# A nanobody on the surface of a 2'-5' RNA ligase

The nanobody covered a surface of loops and strands, where aromatic side chains mingled with histidines and charged residues. That surface belonged to a 2'-5' RNA ligase, possibly a single domain of it, from an unclassified Candidatus Peregrinibacteria organism. No experiments were used: all structures and binding effects were computational predictions.

Target sequence: MQKEFCTISLRIPHNFVESTFICLLPSEEDAARLHRTFDALFSIHAFPYIKLPLHITLYFFPESTSKNNADAIGWIQRAGWANKGSIVASTQSVRCFQKNGRDFVYYLPVSSEAILRLHDDLFSKFKHVHADSFDFIPHLSLFYPVRDLTEEEMDSVQKIYKDMASMKFNRLALAVEKKNGTHFLHVQAL

Starting nanobody: QVQLQESGGGLVQAGGSLRLSCAASGNIFGVFRMGWYRQAPGKERELVASIFKSGRIEYADSVKGRFTISRDNAKNTVYLQMNSLKPEDTAVYYCAALKVSSPGGLSGIYFFDEYWGQGTQVTVSS

Structure prediction before any mutation:
């Protein structure tokens, strides 16, 4: 079966600004499992989509600056030394977030006390730079559909991602969102 | 749901000064960059100056040393002090704001939204 890949440039706002985020990266084994699961879905339904590197966002910075990046890397280095070994998280049923009534991203909510503690530490250290007005809900984005999925496609997504079990995260990273995609400024093993 | 109200434009002789103001109102939580763009007839809109919530400031090369951007956080207002004005500064000046938000309260998913004022004319006579 031939996969169809559609690279569609997202609309870049006129005031585009590079942002950064600190994230957890899945183990190679669990990333491969997620890729195989997506490939199985796509073998049943060929639809246009965008995928980004798999990660869980821990903290977001709306503006990439030399100071913020250095501070974030410093935190990552200290957290890597303090948190030996991989972080394991349980997964929940896949969900879709809609923007303006259209499907935007399909994602897996995740649960882990370690992830919540990492976010709490980041919040205490970085809330003066940026603080969200809502509770932190850790999740893993799977794909960004270019069009709304049909009910049949949505049912298949729910079925195929139903029992993803636990996942292992073994790296911390600082990523930057540039006009041409996501780039990693720093990656550190746990 | 951010409204931007510009004021302070007008006609001025070359070498003169003007001060533009832009007041932001509405749902301004998450606005992290405000600034000024300008567009002369037949030309593309270009950045003039911006100020970030962090305090970082950007200027176009053509206005450095002549224009100063500043912010009054209590009034949610940015100002552009334009000194040593030249005829080539003639343009419609637009206030812009960049807001970051997360839809439905879902943390870790962020969107950037642009907001624009209606523009104020600055005309510099030779």
């Amino acid at each position: 079966m031939q996969k169809e890949f559609c690279t569609i440039s997202l609309r870049i706002p006129h005031n585009f600004v590079e942002s950064t985020f600190i994230c957890l990266l899945p183990s190679e084994e669990d990333a491969a499992r997620l890729h195989r699961t997506f490939d199985a879905l796509f073998s049943i339904h060929a639809f246009p989509y965008i995928k980004l590197p798999l990660h869980i966002t821990l903290y977001f910075f709306p503006e990439s600056t030399s100071k913020n990046n250095a501070d974030a890397i410093g935190w990552i280095q200290r957290a890597g030394w303090a948190n030996k070994g991989s972080i394991v998280a349980s997964t929940q049923s896949v969900r879709c977030f809609q923007k303006n009534g259209r499907d935007f991203v399909y994602y897996l909510p995740v649960s882990s006390e370690a992830i919540l503690r990492l976010h709490d530490d980041l919040f205490s250290k970085f809330k003066h730079v940026h603080a969200d007005s809502f509770d932190f809900i850790p999740h893993l984005s799977l794909f960004y559909p270019v069009r709304d999925l049909t009910e049949e496609e949505m049912d298949s997504v729910q079925k195929i991602y139903k029992d993803m079990a636990s996942m292992k995260f073994n790296r911390l990273a600082l990523a930057v969102e540039k006009k041409n995609g996501t780039h990693f400024l720093h990656v550190q093993a746990l | 749901q951010v409204q931007l109200q510009e004021s302070g434009g007008g006609l001025v002789q070359a070498g003169g000064s003007l001060r533009l103001s832009c007041a932001a109102s509405g749902n301004i939580f998450g606005v992290f960059r405000m600034g000024w763009y300008r567009q002369a007839p037949g030309k593309e809109r270009e950045l003039v100056a911006s100020i970030f919530k962090s305090g970082r400031i950007e200027y176009a090369d053509s206005v450095k040393g002549r224009f100063t951007i500043s912010r009054d956080n209590a009034k949610n207002t940015v100002y552009l002090q334009m000194n040593s004005l030249k005829p080539e500064d003639t343009a419609v000046y637009y206030c812009a704001a960049l807001k970051v938000s997360s839809p439905g309260g879902l943390s870790g998913i962020y969107f950037f939204d642009e907001y624009w004022g209606q523009g104020t004319q600055v005309t510099v006579s030779s």

Numbering runs sequentially along each chain, without an antibody scheme. Each design was built on and compared with the best one so far, called the template.

## 1. F32I, F52H and F112M

These edits were predicted to weaken binding. The binder's Phe32 (CDR1) had rested on the target's Val17 and Pro62, Phe52 (CDR2) on Val17 and Glu63, and Phe112 (CDR3) on Ser19 and Phe60. Replacing these phenyl rings may have cost nonpolar contact, but the design could not be placed reliably.

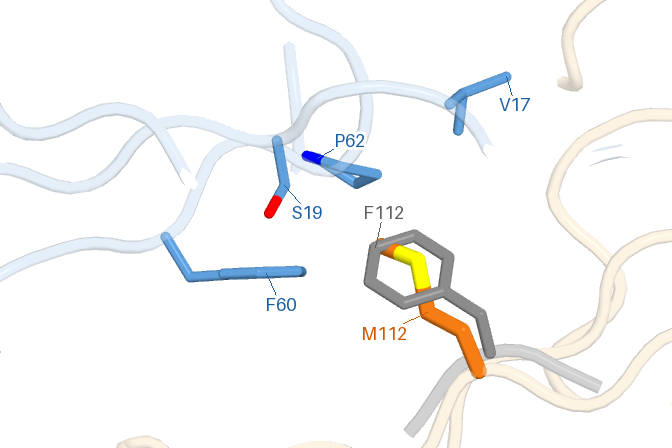
F112M near the target's Val17, Ser19, Phe60 and Pro62, with the old side chain gray, the new one orange and target residues blue. Throughout, dashed lines are the polar contacts of just the one model drawn; some don't hold up in repeat predictions, and the text doesn't count them.

## 2. L98I and S102R

This pair brought a large predicted loss. In CDR3, Leu98 had lain against the target's Asn15 and Val17, and Ser102 against Phe134. A long cation may have suited that aromatic neighborhood poorly, though no dependable pose emerged to show it.

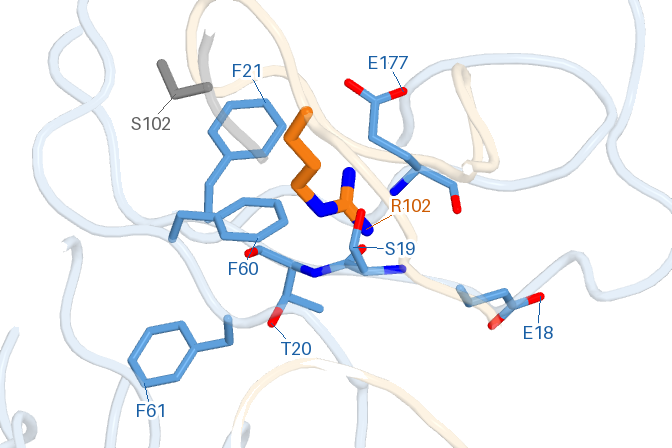
S102R, laid onto the earlier pose, with the target's Ser19, Phe21, Phe60 and Glu177.

## 3. R56P, L98I, G105S and S107L

Predicted binding was much weaker. Proline could not keep the salt bridge from CDR2's Arg56 to the target's Glu63. The other edits altered CDR3, where Ser107 had touched the target's Phe136 and bonded through its backbone to His139. The new arrangement was uncertain.

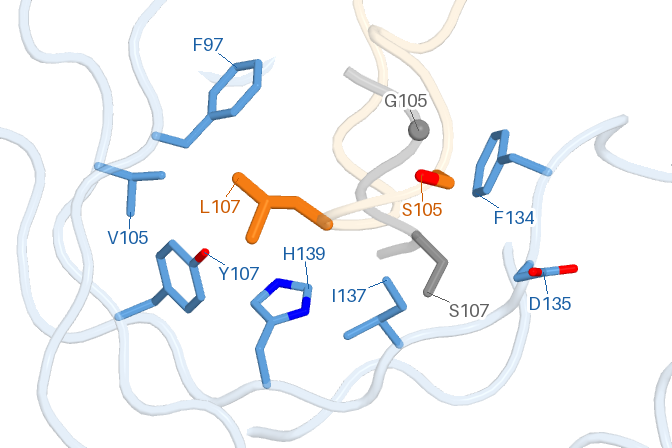
S107L and G105S near the target's Phe134, Ile137 and His139.

## 4. P103M and G108H

Both edits together were expected to hurt. The binder's Pro103 had grazed the target's Phe97, and Gly108 had grazed Thr57 and His139. Such light contacts explained little, and the new pose was unreliable. Replacing proline and glycine may have changed the shape of CDR3.

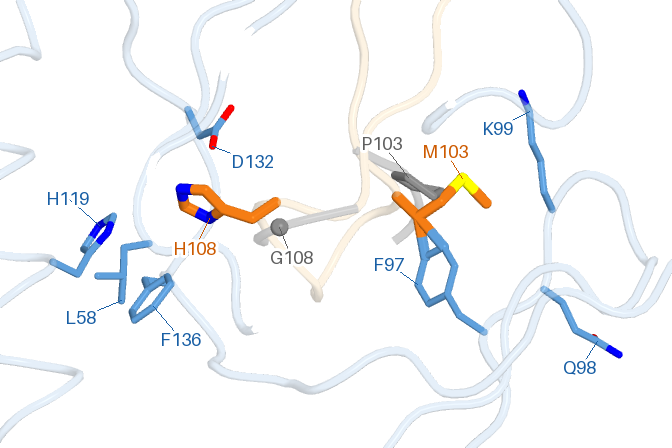
G108H and P103M with the target's Phe97, Lys99, Asp132 and Phe136.

## 5. R56S and G108S

The two serines gave a predicted loss. The binder gave up its charge pairing with the target's Glu63 and acquired a hydroxyl where Gly108 had approached Thr57 and His139. With no trustworthy model of the complex, the cause stayed open.

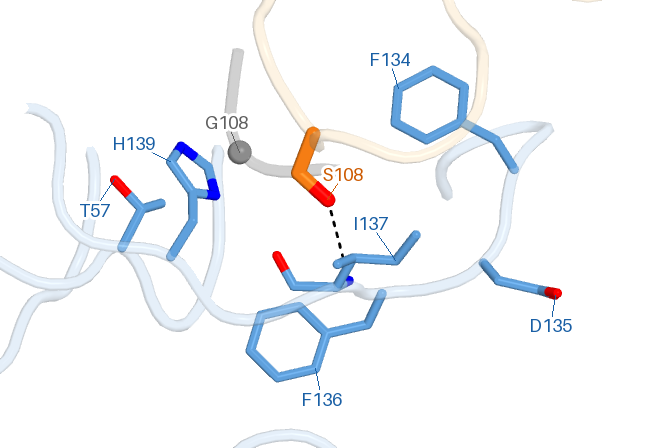
G108S near the target's Thr57, Phe136 and His139.

## 6. R56P, A96E, G104S and I109L

This combination was predicted to weaken binding, and its placement was uncertain. Besides removing Arg56, it added a charge at the binder's Ala96, which had no steady target contact. It also replaced CDR3's Gly104, near the target's Phe97, and reshaped Ile109, which had rested on Phe104, Val105 and His139.

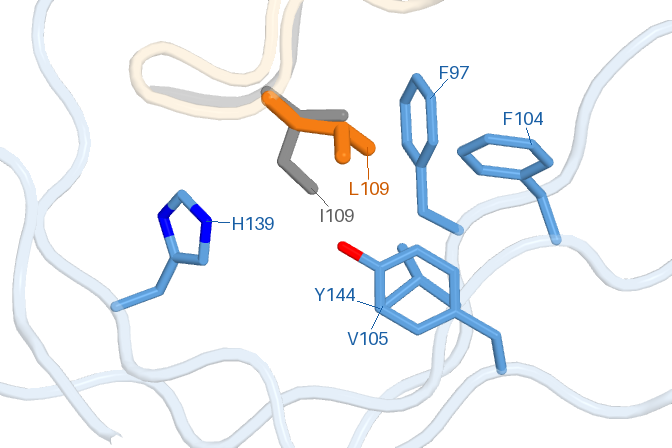
I109L beside the target's Phe104, Val105 and His139.

## 7. F29S and V100H

These edits were predicted to strengthen binding. In CDR3, His100 kept valine's contacts with the target's Phe60 and Pro62 and added hydrogen bonds to His130 and Asp132. A ring with polar nitrogens plausibly suited this boundary between nonpolar and polar surface. In CDR1, Ser29 only brushed the target's Ser133, which phenylalanine had leaned on. The pose shifted, and both edits entered the template.

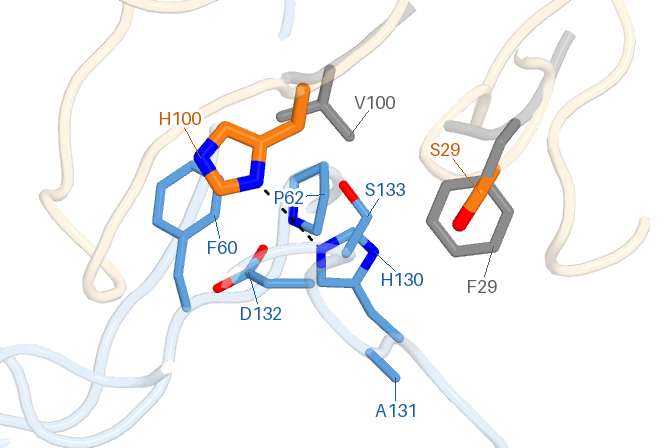
V100H and F29S with the target's Phe60, Pro62, His130, Asp132 and Ser133.

## 8. F52P, S102R, F112L and D113G

A large predicted loss followed. The design removed the binder's rings from the target's Val17 and Glu63 and from Phe60 and Pro62. It also gave up Asp113's salt bridge to the target's Lys99 and put arginine near Phe134. No convincing pose remained to distinguish these effects.

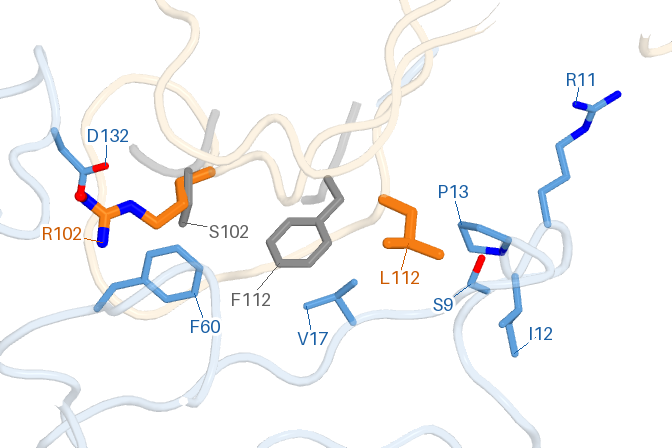
F112L and S102R with the target's Val17, Phe60 and Asp132.

## 9. S29T, F32M and S102T

Predicted binding fell sharply, and the binder's position became doubtful. Its two serines had only skimmed the target's Ser133 and Phe134, whereas Phe32 had sat against Val17 and Pro62. Flexible methionine may have replaced that flat ring poorly, although either threonine could also have contributed.

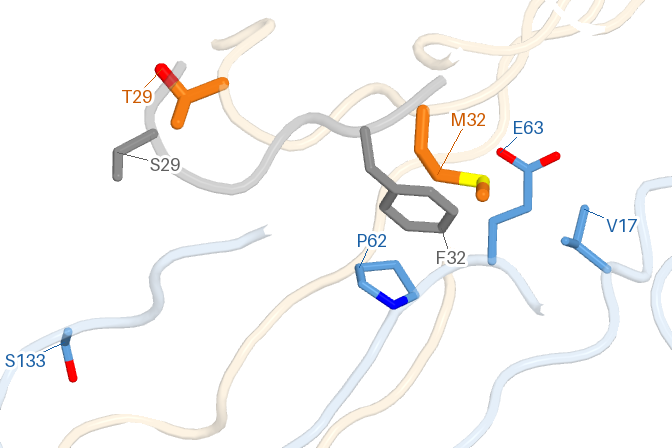
F32M and S29T near the target's Val17, Pro62 and Ser133.

## 10. F32G, S102E, P103D and F111W

This set was expected to hurt greatly. Glycine stripped away the binder's ring at position 32, and acids arrived where CDR3 had met the target's Phe97 and Phe134, perhaps an unfavorable setting for charge. Tryptophan enlarged the side chain facing the target's Phe104. The new contacts could not be established.

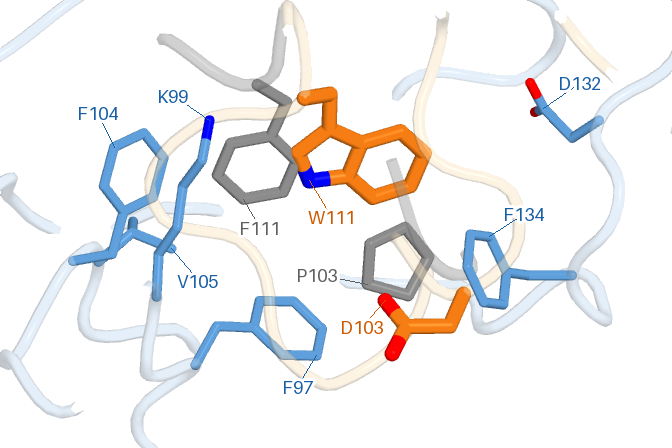
F111W and P103D, laid onto the earlier pose, with the target's Phe97, Phe104 and Phe134.

## 11. L106D, G108A, I109L and F111M

These CDR3 edits produced a predicted gain. Leu106 had lain against the target's Phe97 and His139, while Asp106 hydrogen-bonded to His139, Ser141 and Tyr144, suggesting that this polar site suited a carboxylate. The binder's Ala108 reached the target's Phe104, and residue 109 moved from Phe16 to Leu52 and Glu177. Met111 kept contact with the target's Phe104 and added a backbone bond to its Lys99. All were carried forward, with the credit shared.

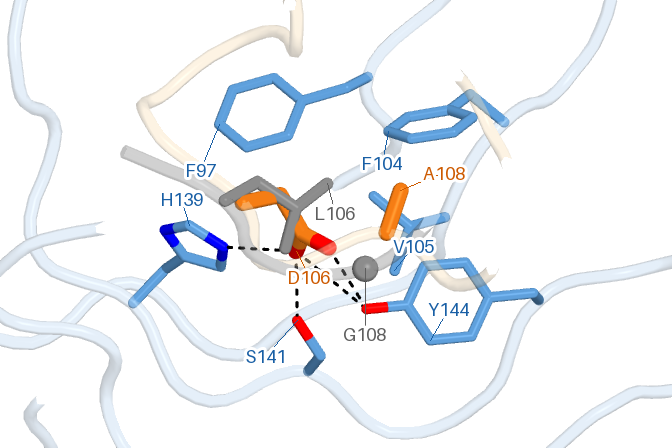
L106D and G108A with the target's Phe104, His139, Ser141 and Tyr144.

## 12. H100V, S101D, S107R and L109V

Predicted binding was weaker. Restoring valine cost the binder its hydrogen bond from position 100 to the target's Asp132. Asp101 lost a backbone bond to the target's Lys99, and the shorter Val109 lost steady contact. Arg107 formed a salt bridge with the target's Glu177 but gave up serine's bonds to His55 and Thr57. The new charge pair apparently did not compensate.

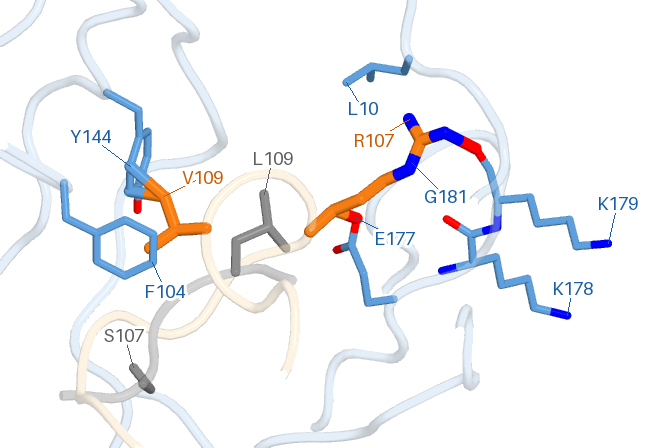
S107R and L109V with the target's Tyr144, Glu177 and Lys178, the old binder laid onto the new pose.

## 13. S101A, P103R and G105L

The result was a predicted loss. The binder's Arg103 bonded to the backbone of the target's Asp135, and Leu105 reached Phe104, but Ala101 lost the backbone bond to the target's Lys99. As the pose shifted, the binder's Gly104 and Asp106 lost bonds to the target's Ile137 and His139, respectively. The larger side chains may have displaced the loop.

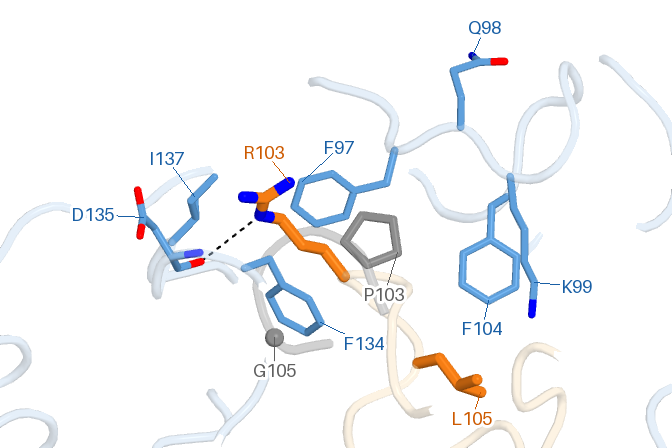
P103R and G105L among the target's Phe97, Phe104, Asp135 and Ile137.

## 14. F52Y, R56T and L109Y

Predicted binding was essentially unchanged, and the template was retained. The binder's Tyr52 kept phenylalanine's contacts with the target's Val17 and Glu63, while Thr56 replaced the salt bridge to Glu63 with a hydrogen bond. A positive charge there therefore seemed dispensable. Tyr109 exchanged the target's Leu52 for Phe16, which the binder's Tyr110 ceased to touch.

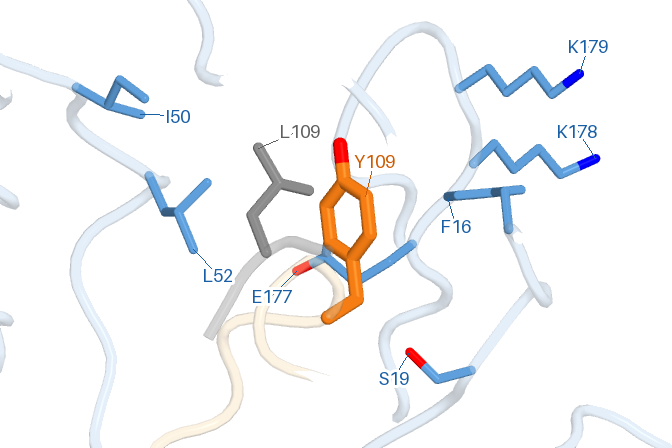
L109Y near the target's Phe16, Leu52 and Glu177.

## 15. G30L, F52Y, K99R and P103V

These edits were predicted to weaken binding greatly, leaving no reliable pose. The binder's Gly30 had lightly met the target's His130 and Ala131, and its Lys99 had brushed Ser133. Pro103 had nestled against the target's Phe97, Lys99 and Phe104. Because F52Y had appeared in a neutral design, the other edits were likelier causes.

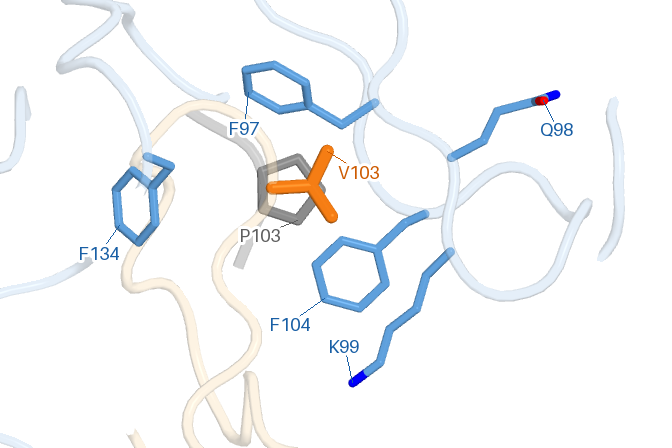
P103V beside the target's Phe97, Lys99 and Phe104.

## 16. P103Y and M111V

This pair gave a large predicted loss. The binder's Tyr103 kept proline's partners and added the target's Gln98, and Val111 still touched Phe104. However, backbone bonds from binder positions 101 and 111 to the target's Lys99 disappeared, as did Ser29's bond to Ala131. Loop geometry may have mattered more than added contact.

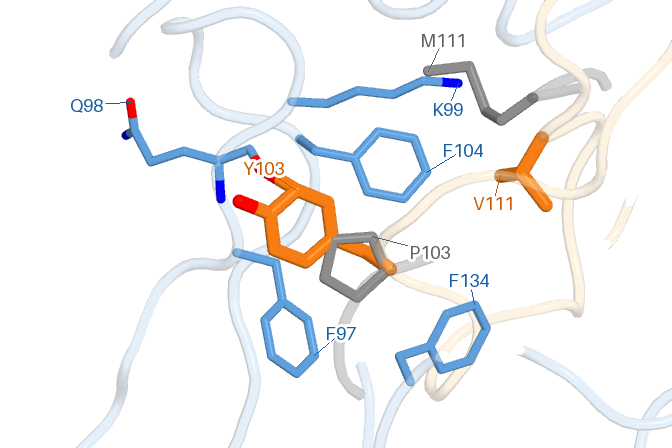
P103Y and M111V with the target's Phe97, Gln98, Lys99 and Phe104.

## 17. L98S, S102L and A108W

Predicted binding was much stronger. Whereas Ala108 had touched the target's Phe104, Trp108 spread across Leu10, Arg11, Ile12, Pro13, Phe16 and Glu177, a largely nonpolar patch plausibly suited to a broad indole. The binder's Leu102 settled against the target's Lys99 and Phe104, where serine had only grazed Phe104 and Phe134. Ser98 gave up leucine's contact with the target's Asn15. The pose shifted, and the binder's Arg33 and Lys99 gained bonds to the target's Asn15 and Ser133, respectively. The edits, whose effects were not separated, all joined the template.

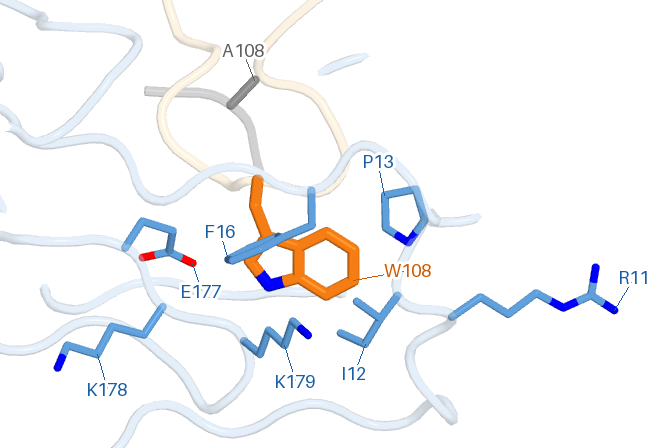
A108W with the target's Ile12, Pro13, Phe16 and Glu177, the old binder laid onto the new pose.

## 18. K99H, S107F and Y110W

This trio was expected to hurt. The binder's Phe107 reached the target's Phe21, Leu52, His55 and Phe60, and residue 110 moved from Phe104 and Tyr144 to the patch around Ile12. However, His99 lost lysine's bond to the target's Ser133, and the binder's Ser29 and Gly30 lost theirs to Ala131. The extra aromatic contact apparently did not offset these losses.

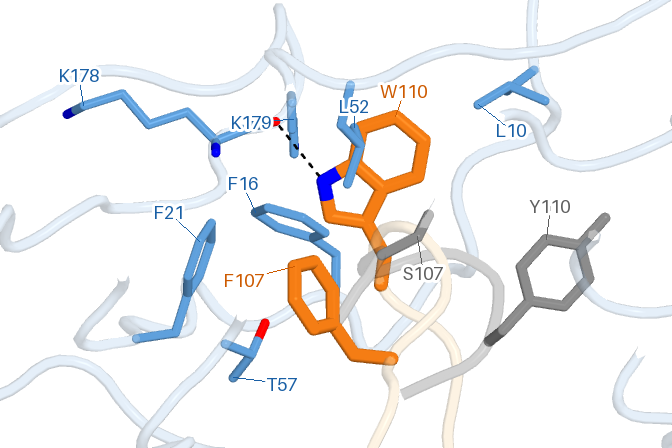
Y110W and S107F with the target's Leu10, Phe16, Phe21 and Leu52, the old binder laid onto the new pose.

## What the predictions favored

Design 17 was the best overall, with a confidently modelled interface and much stronger predicted binding than the start. It carried F29S, L98S, V100H, S102L, L106D, G108W, I109L and F111M.

Final nanobody: QVQLQESGGGLVQAGGSLRLSCAASGNISGVFRMGWYRQAPGKERELVASIFKSGRIEYADSVKGRFTISRDNAKNTVYLQMNSLKPEDTAVYYCAASKHSLPGGDSWLYMFDEYWGQGTQVTVSS

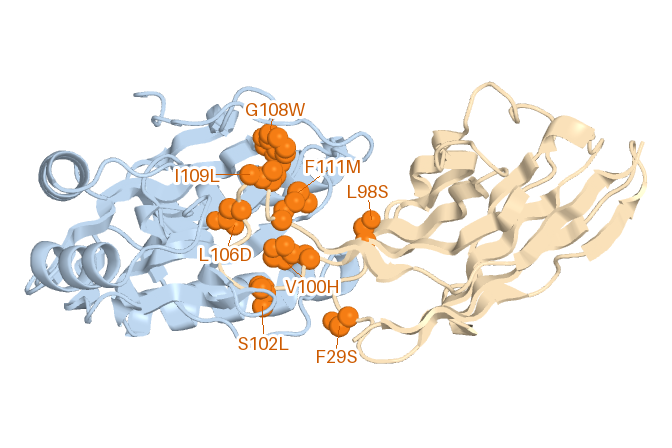
The final complex, with the target pale blue, the binder pale orange and side chains that differ from the start as orange spheres.

Since edits always came in groups, preferences at single positions remained inferences. The predictions favored a CDR3 that matched each patch of the target: a broad aromatic at 108 for Leu10 to Pro13 and Phe16, leucine at 102 for Phe104, and methionine at 111 for Val17, Phe60 and Pro62. Polar sites were served by histidine at 100, bonding to the target's Asp132, and aspartate at 106, finally bonding to His55 and Thr57. The binder's Asp113 paired with the target's Lys99.

Outside CDR3, the predictions favored small residues at 29 and 30 beside the target's Ala131, aromatic rings at 32 and 52 over Val17, and a hydrogen-bond donor at 56 for Glu63. They disfavored designs that replaced the binder's Phe32, Pro103 or Phe112, put charge at 102 or enlarged Ser107. Added bulk tended to fare poorly when it came at the expense of existing hydrogen bonds.